# Edits to a minibinder against an F5/8 type C domain-containing protein

The starting design was a 63-residue minibinder that laid its first strand alongside a strand of its target, an F5/8 type C domain-containing protein from Neopterygii. All structures and binding outcomes here were predicted, not measured.

Target sequence: MITLSWLKNIIDDNTATFWMSTGMFPQEFIIRFAESMKIAHVTMHCYNVKTLKIEKSISDDATDFEPISEKEFEHIEGHLQTNNIPLVGTTATHLRFIVTSGYEHFISVHRVSVGG

Starting design: SSSYVELAFIYAFKPGGPQPSIDELKKEHENQAKNNKEFKSYKITPIKLSDYTIRFKIEIIEN

A model of the two together, with the target as the first chain:
Amino acid sequence: MITLSWLKNIIDDNTATFWMSTGMFPQEFIIRFAESMKIAHVTMHCYNVKTLKIEKSISDDATDFEPISEKEFEHIEGHLQTNNIPLVGTTATHLRFIVTSGYEHFISVHRVSVGG
Amino acid sequence: SSSYVELAFIYAFKPGGPQPSIDELKKEHENQAKNNKEFKSYKITPIKLSDYTIRFKIEIIEN
């Protein structure tokens, strides 16, 4: 299991408008594994995320991504969102996470756990 | 035994709006990485992709 605790979004300083303007989505990140990995699930701990797309690649570099999941997260005002996303049957060298919309001016991702 | 993981964070910001400092963004990534007990070591490399897009590559060795 690979667990990544992330940078708090820089939004908790006064530059939050950079992240929260309607023109600033999507926000995205890519996880590259040392080798091809079988993936059963992803668990994501975050704030204010509304729409998440997950793509995968089996390439040596971060190219040729294909969509594998799209989720809308329930709004939990003032609470950490915890979402387990099943991805059984997924083999990938890269996972790309695309936050396409949020419930507020900013989002933050606190932890992403990738399990096989 | 240790494992290697690489992350890329892509920051896109609005033309004409405030631009966050690359150094401040790197500092925040460093604060998060050093506080992660699951990381044995890390290297953070900012890469400006365009006037409005910055990628942070984070190379991680996990415990």
């Amino acid at each position: 299991m690979i667990t990544l605790s992330w940078l708090k979004n820089i939004i908790d300083d006064n530059t939050a408008t950079f992240w929260m303007s309607t023109g600033m989505f999507p926000q995205e990140f890519i996880i590259r594994f040392a080798e091809s990995m079988k993936i059963a699930h992803v668990t994501m701990h975050c704030y204010n995320v509304k729409t998440l797309k997950i793509e995968k690649s089996i390439s040596d570099d971060a190219t040729d991504f294909e969509p594998i999941s799209e989720k809308e997260f329930e709004h939990i005002e003032g609470h950490l969102q915890t979402n387990n996303i099943p991805l059984v049957g997924t083999t990938a060298t890269h996972l790309r996470f695309i936050v396409t919309s949020g419930y507020e001016h900013f989002i933050s991702v606190h932890r992403v756990s990738v399990g096989g | 035994s240790s494992s290697y993981v690489e992350l890329a964070f892509i920051y896109a910001f609005k033309p004409g709006g405030p631009q966050p400092s690359i150094d401040e963004l790197k500092k925040e990534h460093e604060n998060q990485a050093k506080n992660n007990k699951e990381f044995k070591s890390y290297k953070i490399t900012p890469i400006k992709l365009s006037d409005y897009t910055i990628r942070f590559k984070i190379e991680i060795i996990e415990n």

Binder Y4, E6, A8 and I10 formed backbone hydrogen bonds with target A34, R32, I30 and E28, respectively, and E6 added a salt bridge to R32. The intervening binder residues, V5, L7, F9 and Y11, covered a hydrophobic patch formed by target L4, W6, W19, F29 and I31. Beyond the strand, binder K14 met target M24, binder Q32 lay against target W6 and L7, and binder N36 hydrogen-bonded to the backbone of target S5. Each design below was made by editing the incumbent, the best binder up to that point.

## 1. F9L+Q32S

F9L+Q32S was predicted to weaken binding relative to the starting design. Binder F9, in strand 1, had rested on target W6 and F29, and binder Q32, in helix 1, on target W6 and L7. The edited binder could not be placed reliably. Shortening both side chains may have left W6 poorly covered, but neither edit could be blamed individually.

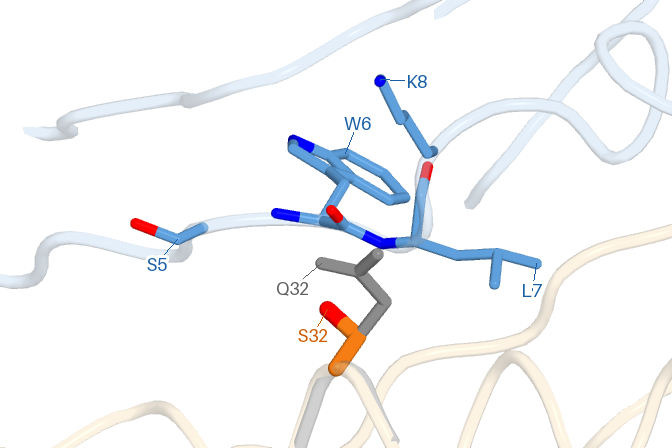
Q32S is overlaid on the earlier design's pose near target W6 and L7, with the old side chain gray, the new one orange and target residues blue. These views use one predicted model apiece and draw its polar contacts as dashes; some don't hold up in repeat predictions, and the text doesn't count them.

## 2. Y11F+A12L

The calculation strongly disfavored Y11F+A12L. At the end of strand 1, binder Y11 had contacted target W19, while A12 only grazed target M24. No dependable binding arrangement emerged afterward. Loss of the tyrosine hydroxyl, crowding by the larger leucine, or both could have been responsible.

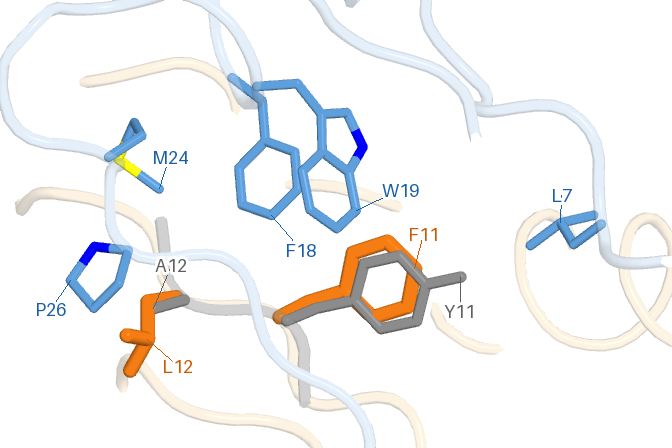
Y11F+A12L is superimposed on the earlier design's pose, near target F18, W19 and M24.

## 3. H29W

H29W was predicted to impair binding. This helix 1 histidine had made no consistent contact with the target, yet its replacement left the binder's placement uncertain. No lost contact explained the result, although the bulky indole may have disturbed how the helix sat.

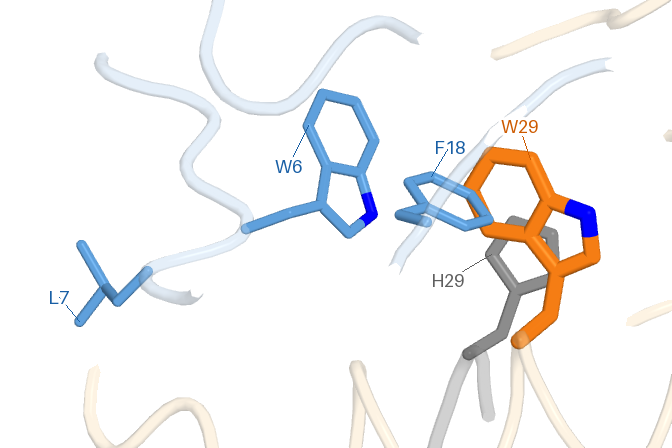
H29W is shown with target W6, L7 and F18.

## 4. A8Y

A8Y was predicted to strengthen binding, and this design became the incumbent. The strand 1 alanine had offered target I30 only a backbone hydrogen bond. Tyrosine kept that bond and also packed against I30 as the binder shifted position. The gain plausibly came from the ring covering hydrophobic surface that a methyl group could not reach.

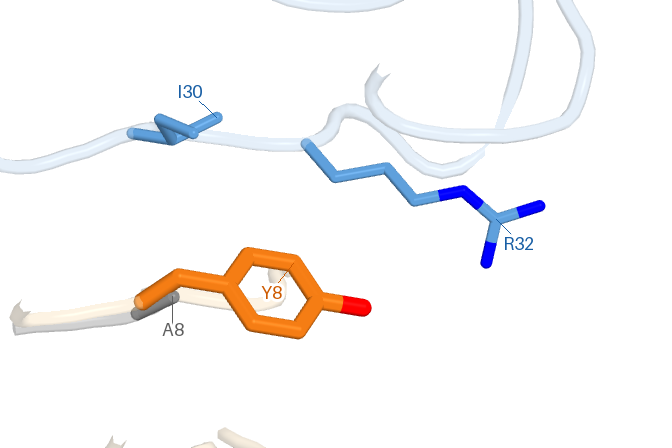
A8Y is shown beside target I30 and R32.

## 5. L7F

L7F was computed to be unfavorable relative to the A8Y incumbent. Binder L7, in strand 1, had nestled among target L4, W6 and I31. Phenylalanine retained W6 and I31 but lost L4, and the binder moved. The branched leucine apparently fitted this hydrophobic site better than a larger, flat ring.

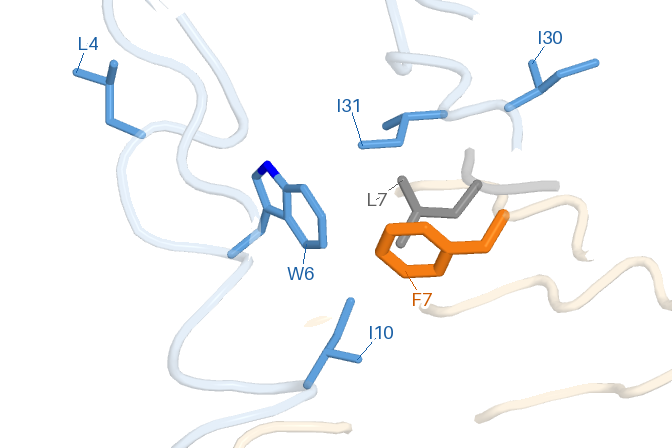
L7F appears among target L4, W6 and I31.

## 6. E6F

E6F was predicted to diminish binding sharply. In strand 1, binder E6 had engaged target R32 through a backbone hydrogen bond, packing and a salt bridge. With phenylalanine, no convincing complex was obtained. Because the backbone could in principle still pair, the missing negative charge opposite the arginine was the likeliest cause.

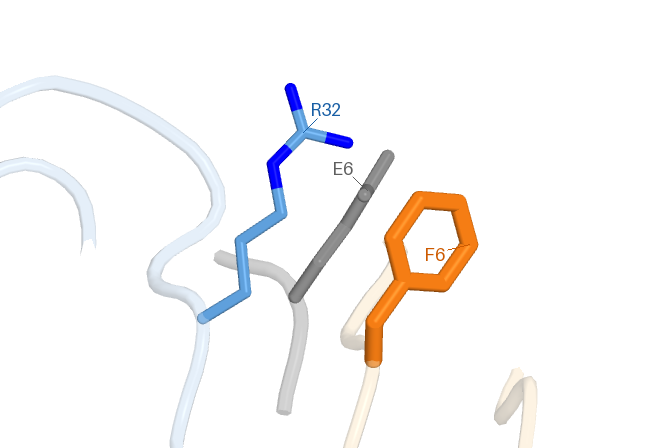
E6F is shown with target R32.

## 7. E24L+E62D

E24L+E62D left predicted binding essentially unchanged and was not carried forward. Binder position 24, in helix 1, had no lasting target contact as either residue. In strand 3, binder E62 had brushed target I2, T3 and L4, whereas the shorter aspartate brushed only I2. The pose shifted, but these marginal contacts seemed to contribute little.

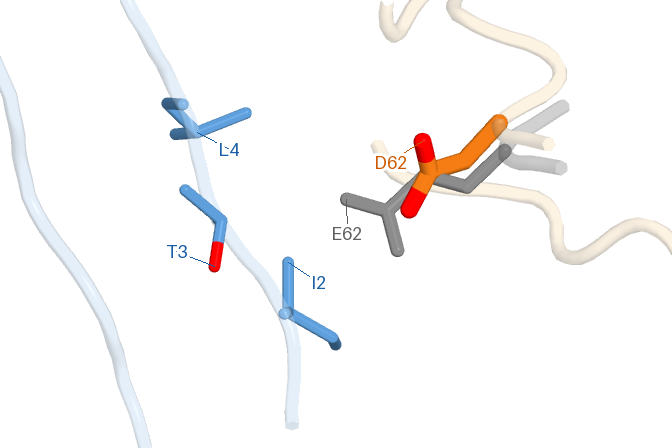
E62D is shown near target I2, T3 and L4.

## 8. L7Y+F13R

L7Y+F13R was computed to be highly unfavorable. Binder L7 had sat against target L4, W6 and I31, while binder F13, in the loop after strand 1, lightly touched target M24. The new design had no well-defined position on the target. Forcing a large, hydroxyl-bearing ring into the leucine site would be consistent with design 5, although the arginine could also have contributed.

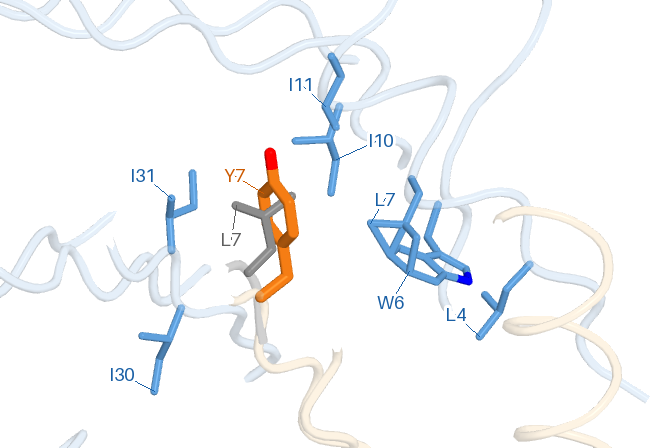
L7Y is drawn with surrounding target residues, including L4, W6 and I31.

## 9. E6K+L7F

E6K+L7F was predicted to weaken binding greatly. The incumbent's salt bridge from binder E6 to target R32, and its packing of binder L7 on target L4, W6 and I31, gave way to an unreliable pose. L7F alone had been less damaging, so the extra penalty pointed to E6K, probably because it set a positive charge opposite the arginine.

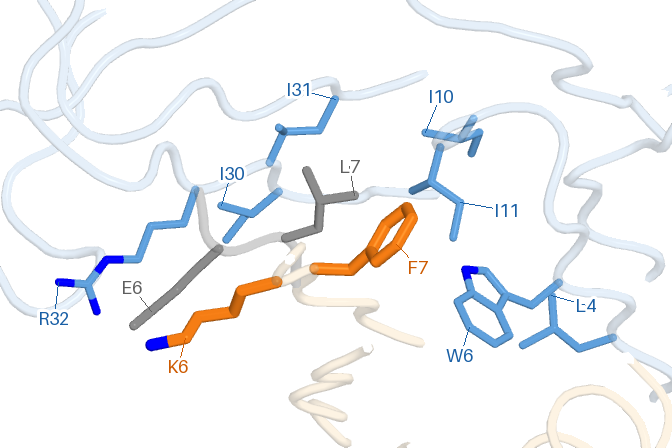
E6K+L7F is shown with target L4, W6, I31 and R32.

## 10. L25N

L25N was strongly disfavored by the calculation. In the incumbent, binder L25 reached from helix 1 to the ring of target F18. With asparagine, the binder could not be positioned with confidence. A polar amide is a poor substitute for leucine against a nonpolar ring, and it may also have destabilized the helix.

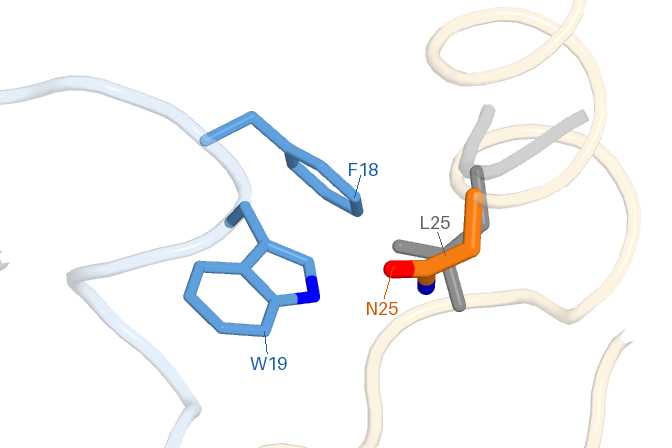
L25N appears next to target F18 and W19.

## 11. Y8I+N36Y

Y8I+N36Y was predicted to impair binding. Binder I8 preserved the backbone bond and packing with target I30. At binder loop position 36, tyrosine replaced the hydrogen bond to the target S5 backbone with bonds to the backbone of target W6, L7 and I10, and it packed against target S5, W6, N9 and I10.

In the shifted pose, binder F9 gained contact with target W19, while binder I10 lost its packing on target I30. The new contacts evidently did not ensure a better design, and the penalty could not be assigned to either edit.

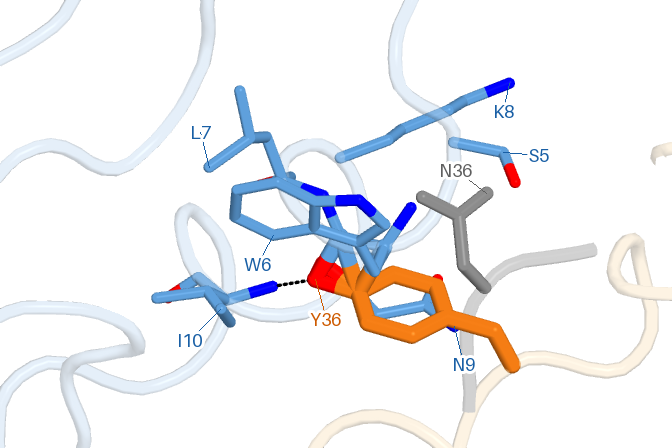
N36Y is shown along the target segment from S5 to I10.

## 12. Y11E+Q32Y

The calculation disfavored Y11E+Q32Y. Binder Y11 had leaned on target F18 in the incumbent, but glutamate found no stable partner. Binder Q32 had skimmed target W6, L7 and F18, and tyrosine there settled against W6. The binder moved, and its I10 again lost contact with target I30. Trading an aromatic contact for a charge beside hydrophobic surface may have outweighed any benefit at position 32.

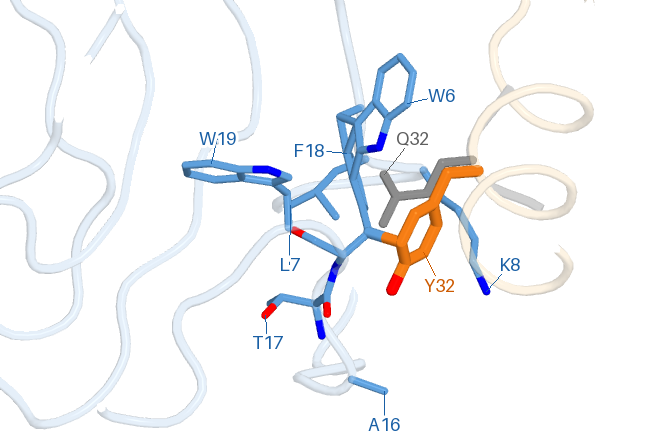
Q32Y is drawn with nearby target residues, including W6, L7, F18 and W19.

## 13. P20L

P20L was computed to be roughly neutral, so the incumbent stayed. Neither proline nor leucine at this binder loop position engaged the target consistently. The pose changed and binder L7 lost its contact with target W6, with no evident net cost.

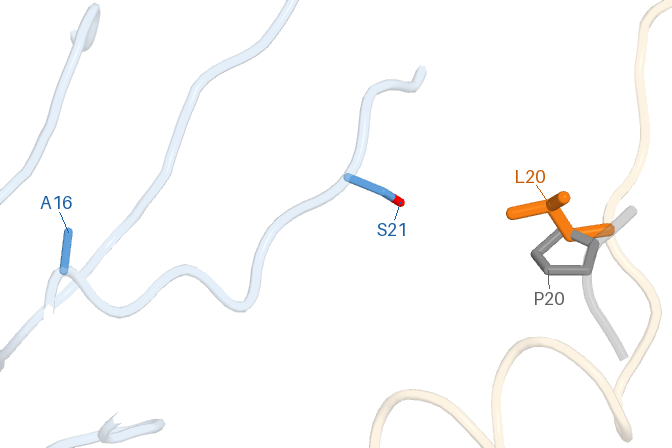
P20L is shown with target A16 and S21.

## 14. F9L+E28I

F9L+E28I was predicted to improve binding, and both edits joined A8Y in the incumbent. Binder F9 had packed against target W6 and F29, whereas leucine only grazed target E28 and F29. Binder position 28, in helix 1, made no persistent target contact before or after. As the pose shifted, binder L7 lost contact with target I31.

These contacts did not explain the gain, which might instead have reflected better packing within the binder. F9L had also appeared in the disfavored design 1, with a different partner edit and background, so its own contribution remained unresolved.

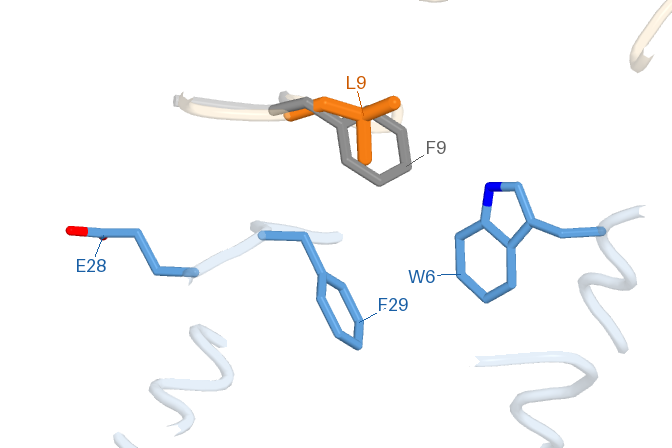
F9L is shown beside target W6, E28 and F29.

## 15. L7D

L7D was predicted to impair binding severely. Binder L7 now lay against target W6 and F29, and aspartate there yielded no credible pose. Burying a carboxylate among aromatic rings probably carried a large desolvation cost. Together with the phenylalanine and tyrosine designs, this suggested that the site needed both the hydrophobicity and the shape of leucine.

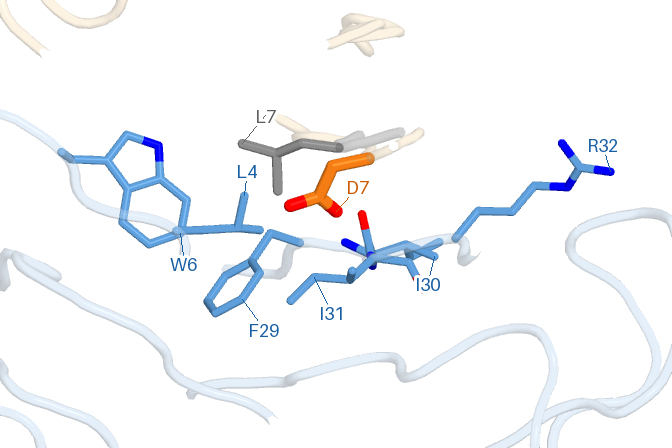
L7D is overlaid on the earlier design's pose, near target L4, W6, F29 and I31.

## 16. E62L

E62L was predicted to boost binding and was added to the incumbent. Like the glutamate it replaced, this strand 3 leucine made only glancing contact with target I2, T3 and L4. Elsewhere, binder E38 gained a hydrogen bond to the target S5 backbone. A nonpolar side chain may have suited this largely hydrophobic edge better, consistent with the lack of gain in design 7, where aspartate kept the charge.

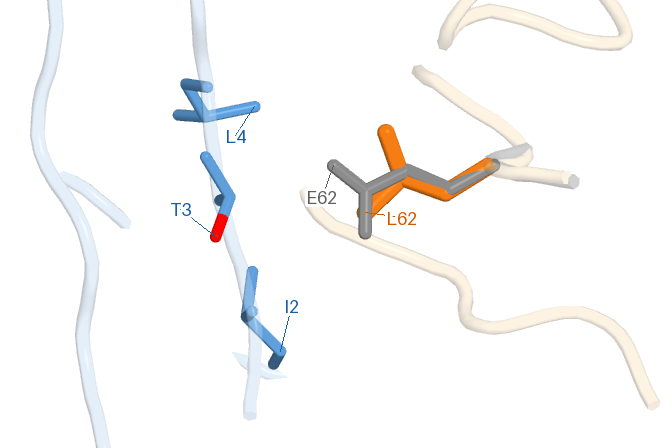
E62L is shown near target I2, T3 and L4, with the old binder laid onto the new pose.

## 17. K14E

K14E made no appreciable difference to predicted binding and was not retained. Both lysine and glutamate at this binder loop position rested on target M24, and binder I10 gained a backbone hydrogen bond to target W19. Tolerance of the charge reversal suggested that the methionine contact relied on the aliphatic part of the side chain.

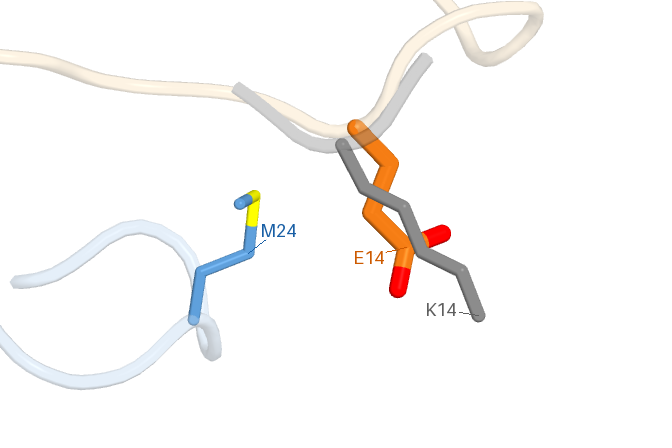
K14E is shown beside target M24.

## The best design and what the target favors

Design 16, carrying A8Y+F9L+E28I+E62L, was the best overall. It was strongly favored over the start by the calculation, and its interface was predicted with confidence.

Final design: SSSYVELYLIYAFKPGGPQPSIDELKKIHENQAKNNKEFKSYKITPIKLSDYTIRFKIEIILN

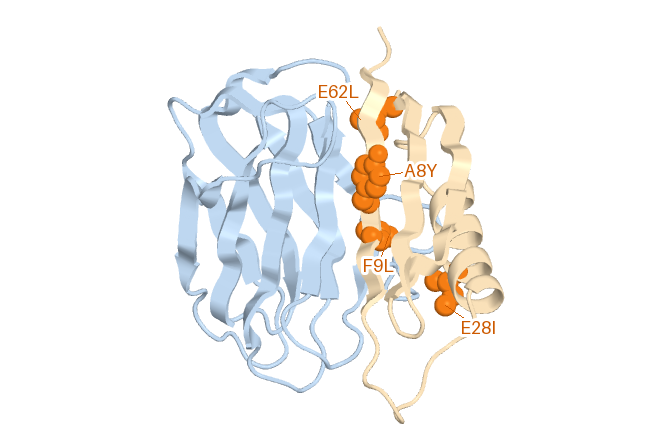
The final complex is shown with the target pale blue, the binder pale orange and side chains that differ from the start as orange spheres.

Binder Y4, E6, Y8 and I10 still paired with the backbone of target A34, R32, I30 and E28. The intervening side chains had changed partners: binder V5 met target I2, binder L7 and L9 met target F18, and binder L9 and Y11 met target W19. Binder residues 11 to 13 also engaged target T22. Outside the strand, binder Q32 and F39 packed against target W6, while binder N36 and E38 hydrogen-bonded to the target S5 backbone.

The predictions favored a binder built around this paired strand, with glutamate at position 6 facing target R32, leucine at 7 on the hydrophobic patch, and tyrosine at 8 over target I30. They also favored leucine over asparagine at 25 and over glutamate at 62. Binder L9 and I28 were supported only as a pair, and the case for keeping Y11, Q32 and N36 likewise rested on combined edits. Binder positions 14, 20 and 24 tolerated the replacements tried. The predictions argued against removing or reversing the charge at 6, placing an aromatic or acidic side chain at 7, making 25 polar, or introducing tryptophan at 29.